Mutating a minibinder against ribosomal RNA large subunit methyltransferase H

Target, the Schleiferiaceae methyltransferase (possibly one domain of it): MKISLLTIGKSNISYVNEAETYYLPRLRHYTRFEYLKQEPKKVANADITSVQKAEMELILRESEGSDCLILFDERGKLLSSRELAALIGQLQNNSVRHSLWVIGGAYGFHSDLYSKAKKIISLSKLTFSHQLVRVIVLEQFYRAFTILHNHPYHHD

Starting binder: SEYRRFIARLIRLMDRLVSLMDDPDQAIFFRLLFKGARDLFRRGDDDAEQILEFMADTFNQRNPGSGDEQRRLAAEIERRLERRRRRR

Modelled complex:
Amino acid sequence: MKISLLTIGKSNISYVNEAETYYLPRLRHYTRFEYLKQEPKKVANADITSVQKAEMELILRESEGSDCLILFDERGKLLSSRELAALIGQLQNNSVRHSLWVIGGAYGFHSDLYSKAKKIISLSKLTFSHQLVRVIVLEQFYRAFTILHNHPYHHD
Amino acid sequence: SEYRRFIARLIRLMDRLVSLMDDPDQAIFFRLLFKGARDLFRRGDDDAEQILEFMADTFNQRNPGSGDEQRRLAAEIERRLERRRRRR
């Protein structure tokens, strides 16, 4: 299964860049892992809803090549690392060829996007900046793959 | 300020906790987060407390059988965060 992680907005923060440098090669060892940093083209419009709508249109365009859309959102179902590993395993067992996972921008998602996602998940009960969320998500993907490969099924 | 002294003490306690981590993957994750918290603190950004709270919560969830000094440090960090939350 190809996994694409789409992040909305650019980042040039030292600890985030270090996390990307550490986790991306390790994730690519386990699966086809694509990490995308994108912003919608600027329109002369500053209001939150219009920004969210432009971000939603970008996300939906990226999702056209994928078999499922998953959103990281604080209002989503809270998953443990083991539950995230189980979700990835279920997608693989159900022959999902490409999943798109999205970290939203500073304003969050447009309300219309939630009904188009297959799942809406959270990795912590705490609310974080969108920059810290990138580090958490990368580490949680890494842990999920280590759980899937350390399953005792063939190593008892 | 009293708040900055509170965060500075959490940073010192977390620095000691991170230095005791033996698992390479855990140590790297916590070092990355610690650098983030320290940088935000130096800029006066209150999001530093958020990172420190996440680090403490994550440590306790992942390390229930950690050594006595690690548990003491984690417990002290949590105790200070709990007192802060009650004042809000």

All structures and effects described here were predicted by computation, and none was checked by experiment.

Round 1. Phe29Trp and Leu32Phe in binder helix 2, with Glu53Arg in helix 3, were expected to reduce affinity. Both larger rings reached target Tyr23, but Arg53 gave up the contact with target Leu126, and binder Asp25 lost its hydrogen bond to target Tyr142. The extra bulk may have disturbed the neighbouring fit. The starting binder remained the parent sequence.

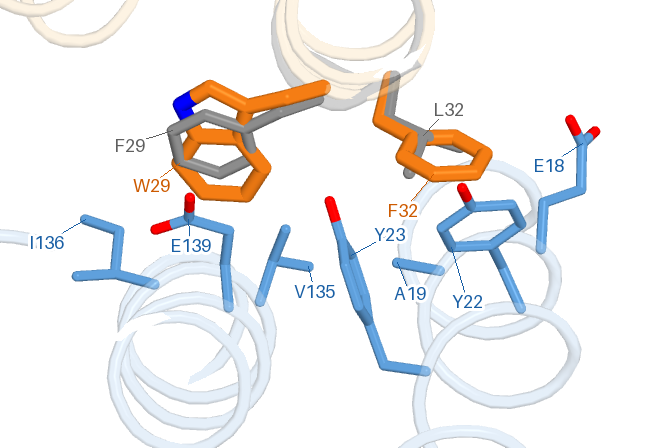
Leu32Phe and Phe29Trp near target Ala19, Tyr23 and Val135, with old side chains in gray, new ones in orange and target residues in blue. The close-ups each come from a single predicted structure, whose polar contacts are dashed; the text goes by what most predictions agree on, which may be fewer bonds.

Round 2. Asp25Leu and Phe29Glu in helix 2, plus Glu53Pro, were expected to reduce affinity sharply. No reliable binding pose emerged. Leucine could not replace the hydrogen bonds from Asp25 to target Tyr22 and Tyr142, glutamate put charge where a ring had rested on target Val135 and Glu139, and proline tends to break helices. Any of these could have contributed, and none was kept.

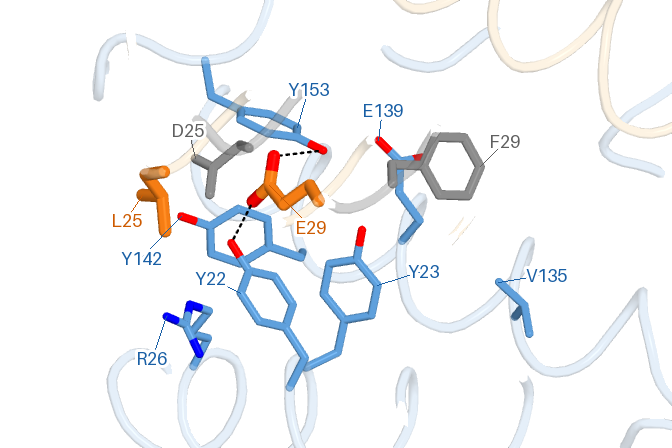
Phe29Glu and Asp25Leu with target Tyr22, Val135, Glu139 and Tyr142.

Round 3. Phe29Glu alone was also expected to reduce affinity greatly and was discarded. The pose shifted: Glu29 left target Val135 and Glu139 for Tyr22, Tyr23 and Tyr153, hydrogen bonding to the last, while binder Asp25 lost both tyrosine bonds. A carboxylate was probably a poor match for a site combining nonpolar surface with another acid.

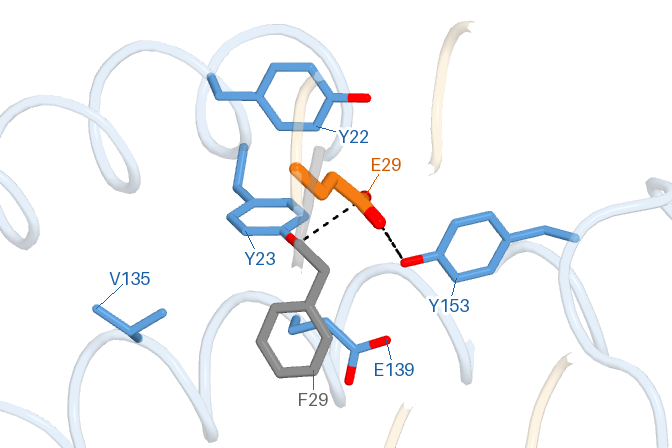
Phe29Glu with target Tyr22, Tyr23, Val135, Glu139 and Tyr153.

Round 4. A large reduction in affinity was expected from Leu32Asn with the helix 3 mutations Gln50Arg and Arg62His. Asn32 no longer covered target Ala19, Arg50 lacked glutamine's hydrogen bond to the target Thr127 backbone, and His62 lay against target Arg143 without the salt bridge to Glu139. These losses could not be weighed separately, and the parent sequence stood.

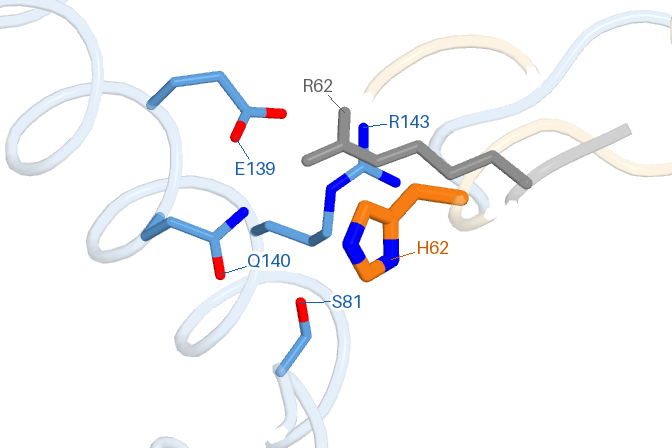
Arg62His beside target Glu139, Gln140 and Arg143.

Round 5. Leu33Ala in helix 2, with Phe54Thr and Arg62Gly in helix 3, was expected to reduce affinity substantially. Leu33 had only grazed the target, but Phe54 had lain against target Phe128 and Ile136, and the shorter threonine reached only Phe128. Gly62 gave up the salt bridge and may also have loosened the helix. The set was dropped.

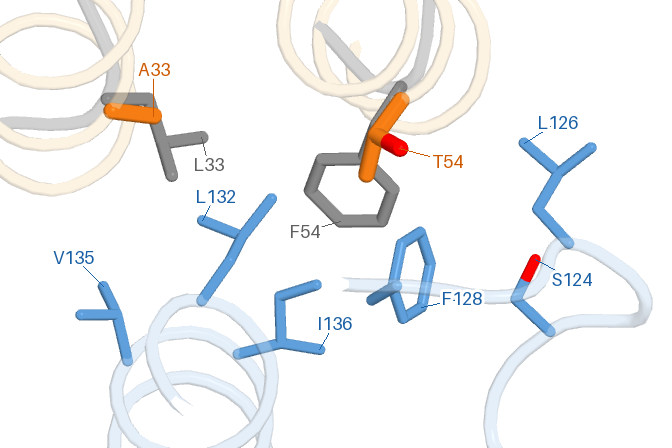
Phe54Thr and Leu33Ala facing target Phe128, Leu132, Val135 and Ile136.

Round 6. Asp47Glu, in helix 3, was expected to leave affinity essentially unchanged. Aspartate had scarcely reached target loop residue Ser129, whereas glutamate, one carbon longer, hydrogen bonded to both its side chain and its backbone. The new bonds brought no clear benefit, perhaps because they replaced bonds to water, and the parent sequence was retained.

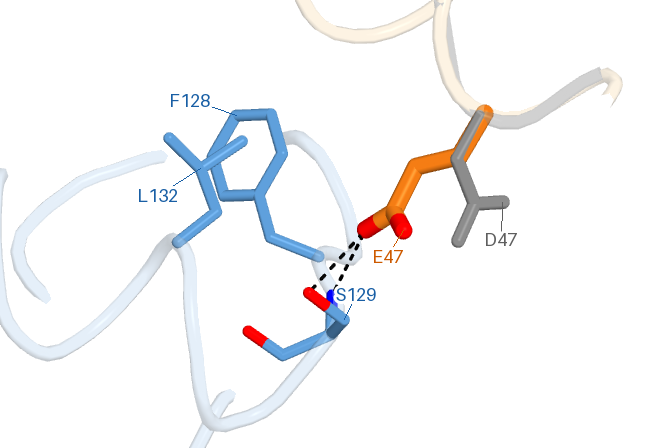
Asp47Glu near target Phe128, Ser129 and Leu132.

Round 7. Little change in affinity was expected from Leu33Ala and Gly36Asp in helix 2 together with Arg62Ser. In a shifted pose, Asp36 hydrogen bonded to target Tyr15, Ser62 to target Arg143, and binder Arg31 paired with target Glu18. Ala33 still only brushed target Leu132. The salt bridge from Arg62 thus seemed dispensable in this combination, which pointed toward Phe54Thr or Arg62Gly as the trouble in round 5. Nothing was carried forward.

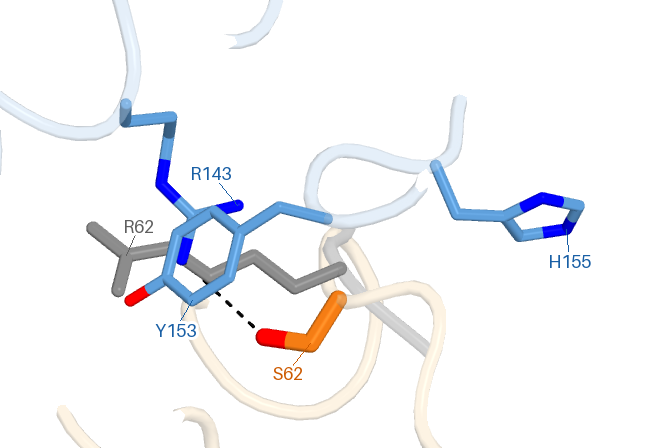
Arg62Ser near target Arg143, Tyr153 and His155, with the old binder laid onto the new pose.

Round 8. Three helix 2 mutations, Asp25Val, Ile28Trp and Phe29Asn, were expected to reduce affinity markedly. Val25 touched target Tyr153 in place of the bonds to Tyr22 and Tyr142, and Asn29 traded the packing on target Val135 and Glu139 for a hydrogen bond to Tyr23. Trp28 spread across both Tyr22 and Tyr23, apparently without compensating. The rejected set echoed round 3 in making position 29 polar.

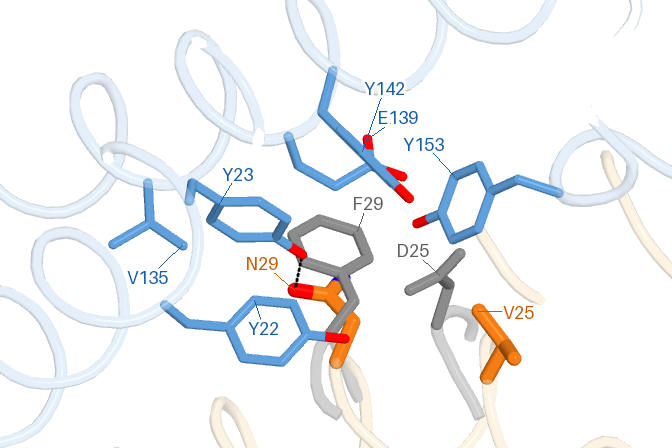
Phe29Asn and Asp25Val among target Tyr22, Tyr23, Val135 and Tyr142.

Round 9. Affinity was expected to fall steeply with Leu33Glu, Lys35Leu and Glu53Gln. The complex could not be modelled with confidence, so any explanation rested on the old contacts. Leu35 removed helix 2's salt bridge to target Glu18, and Glu33 would have brought charge near the hydrophobic target Leu132 and Val135. Gln53 was chemically the mildest substitution. All three were set aside.

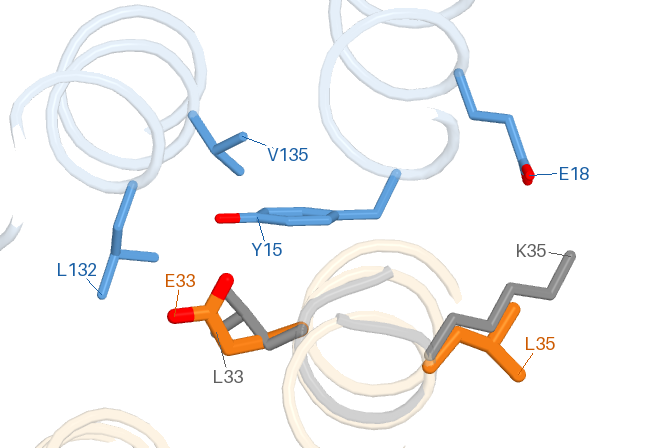
Leu33Glu and Lys35Leu near target Glu18, Leu132 and Val135, with the variant laid onto the earlier design's pose.

Round 10. Glu53Leu was expected to have no appreciable effect on affinity. Leucine rested on target Leu126 just as glutamate had, suggesting that this helix 3 contact needed some aliphatic surface but no charge. The parent sequence kept Glu53.

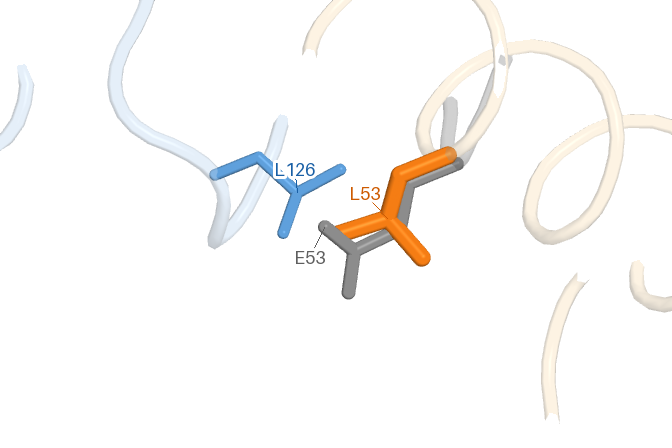
Glu53Leu against target Leu126.

Round 11. Lys35Arg, Gln50Ile and Phe54Lys were expected to reduce affinity severely and were not adopted. Arg35 preserved the salt bridge to target Glu18, but Ile50 could not hydrogen bond to the target Thr127 backbone. Lys54 touched target Leu126, Phe128 and Ile136, yet placed a charge among hydrophobic side chains, a plausible cost even though the contacts survived.

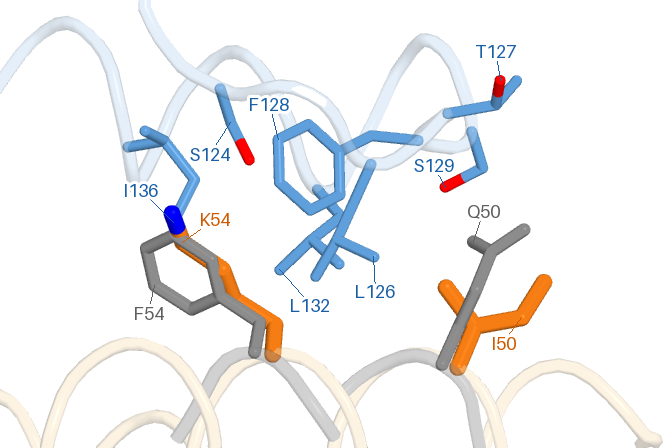
Phe54Lys and Gln50Ile beside target Leu126, Thr127, Phe128 and Ile136.

Round 12. With Ile28Val, affinity was expected to stay about level. Valine, a methylene smaller, still lay against target Tyr22, so a modest branched side chain seemed sufficient at this helix 2 position. The parent sequence did not change.

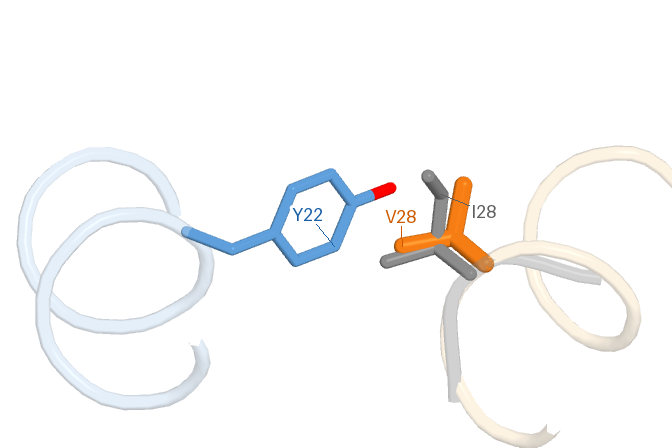
Ile28Val against target Tyr22.

Round 13. Ile28Trp, Leu32Arg and the helix 3 mutation Ile51Met were together expected to reduce affinity heavily. Trp28 stayed on target Tyr22, Arg32 formed a salt bridge with target Glu18 but left Ala19, and Met51 moved from target Leu132 to Tyr15. The binder was repositioned, and its Asp25 exchanged both tyrosine bonds for a salt bridge to target Arg26. The new ion pairs apparently did not make up for the original fit, and the set was rejected.

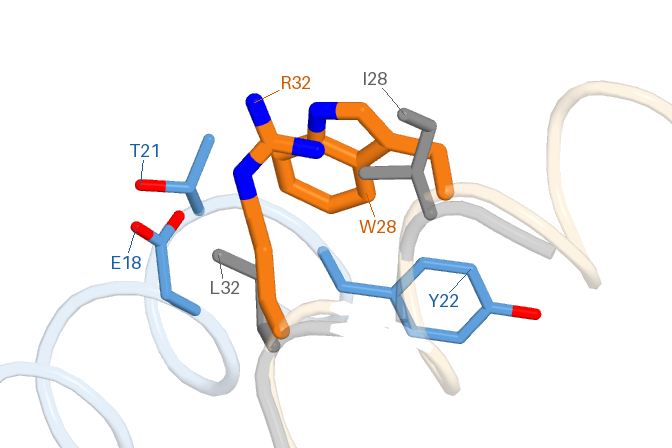
Leu32Arg and Ile28Trp near target Glu18, Thr21 and Tyr22, with the old binder laid onto the new pose.

Round 14. Leu40Lys, in helix 2, was expected to enhance affinity. Leucine had made no consistent contact with the target, and lysine only skimmed target Ser129, while binder Leu32 gained packing against target Tyr15. These small changes did not clearly explain the result. This variant became the parent sequence.

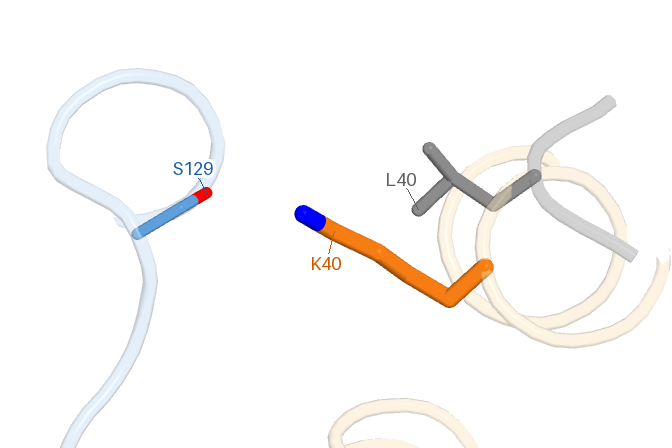
Leu40Lys near target Ser129.

Round 15. Leu33Phe, Asp47Ser and the loop mutation Pro64Asp were expected to reduce affinity greatly. Phe33 extended leucine's contact with target Leu132 to Val135 and Ile136, but binder Phe54 lost the contact it had in the parent sequence with target Ser124, possibly through crowding. Ser47 fell out of reach of target Ser129, and Asp64 gave up proline's rigidity while hardly meeting target His155. None was retained.

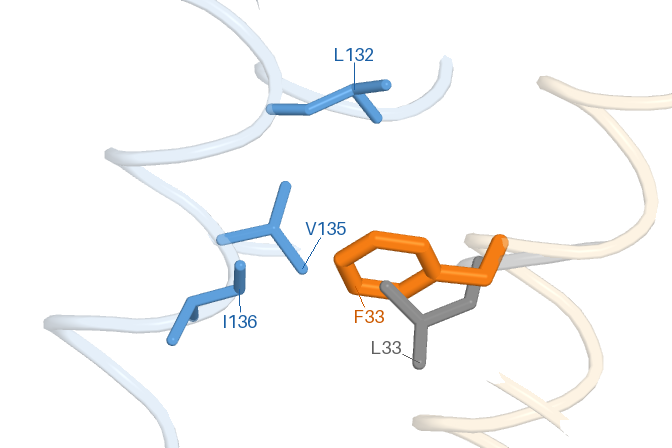
Leu33Phe facing target Leu132, Val135 and Ile136.

Round 16. Phe54Tyr was expected to leave affinity much as it was. Tyrosine kept the packing on target Ser124 and Ile136, though not on Phe128. Set beside the threonine and lysine combinations, this suggested that an aromatic ring suited the site, with no advantage from a hydroxyl. Phe54 stayed.

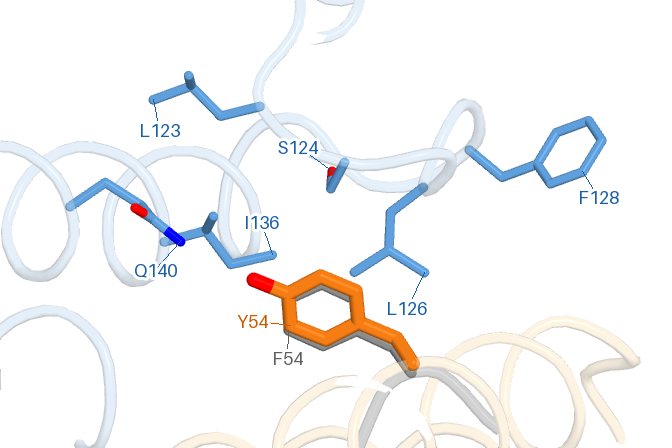
Phe54Tyr among target Ser124, Phe128, Ile136 and Gln140.

Round 17. Gly36Ala, Asp47Glu and Gln50Asn were expected to enhance affinity. Glycine had barely reached target Tyr15, whereas the methyl of Ala36, a residue that also favors helices, fitted against Tyr15 and Leu132. Glu47 again bonded to target Ser129 and also packed on Phe128. Asn50 restored the bond to the target Thr127 backbone, which Gln50 no longer made in the parent sequence. Asp47Glu had been neutral alone in round 6, so the gain probably involved the other mutations or their combination. All three entered the parent sequence.

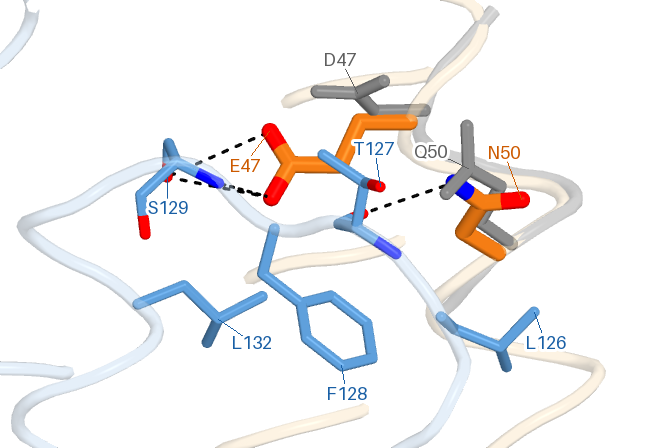
Asp47Glu and Gln50Asn along target Thr127, Phe128 and Ser129.

Round 18. Ile28Val, repeated on this parent sequence, was expected to make no real difference to affinity. Valine kept the contact with target Tyr22, and binder Asn50 picked up packing on target Phe128 without evident benefit. Ile28 was retained.

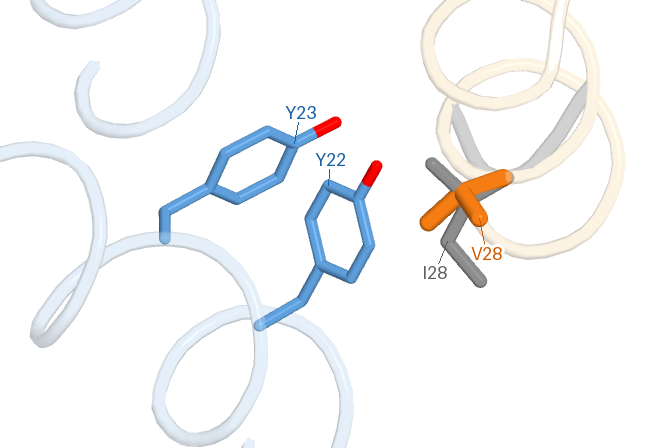
Ile28Val with target Tyr22 and Tyr23.

The best design was that of round 17, carrying Gly36Ala, Leu40Lys, Asp47Glu and Gln50Asn. Its interface was modelled with confidence, and its predicted affinity was far above that of the starting binder.

Final binder: SEYRRFIARLIRLMDRLVSLMDDPDQAIFFRLLFKAARDKFRRGDDEAENILEFMADTFNQRNPGSGDEQRRLAAEIERRLERRRRRR

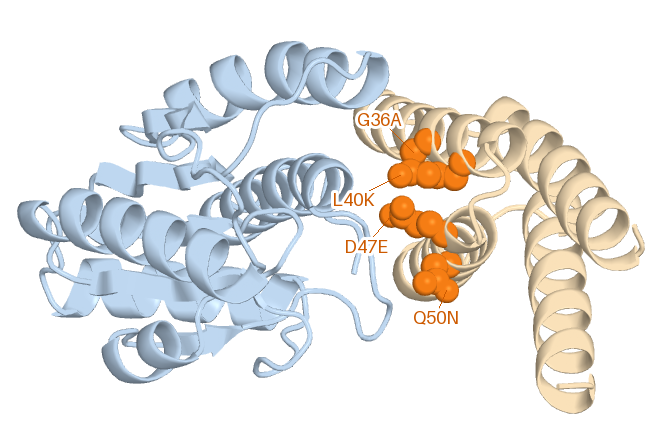
The final complex, with the target in pale blue, the binder in pale orange and side chains differing from the start as orange spheres.

Overall, the predictions favored two helices presenting a hydrophobic core with polar contacts around it. The core used Phe29 on target Val135, Ile136 and Glu139, Leu32 on Tyr15, Glu18 and Ala19, a small Ala36 on Tyr15 and Leu132, Ile51 on Phe128 and Leu132, and an aromatic residue at 54 on Ile136. Around it, the favored design had Asp25 bonding to target Tyr22 and Tyr142, Lys35 pairing with Glu18, and Glu47 and Asn50 bonding to Ser129 and the Thr127 backbone. Lysine was preferred to leucine at 40. Position 28 accepted isoleucine or valine, 53 accepted glutamate or leucine, and Arg62 was replaceable in one combination.

The clearest thing to avoid was an acid at binder position 29. On evidence from combined mutations only, the predictions also disfavored other polar or charged residues at 29, 32 and 54, larger rings at 28, 29, 32 and 33, and nonpolar replacements for Asp25 or Lys35. Added contacts did not by themselves raise predicted affinity.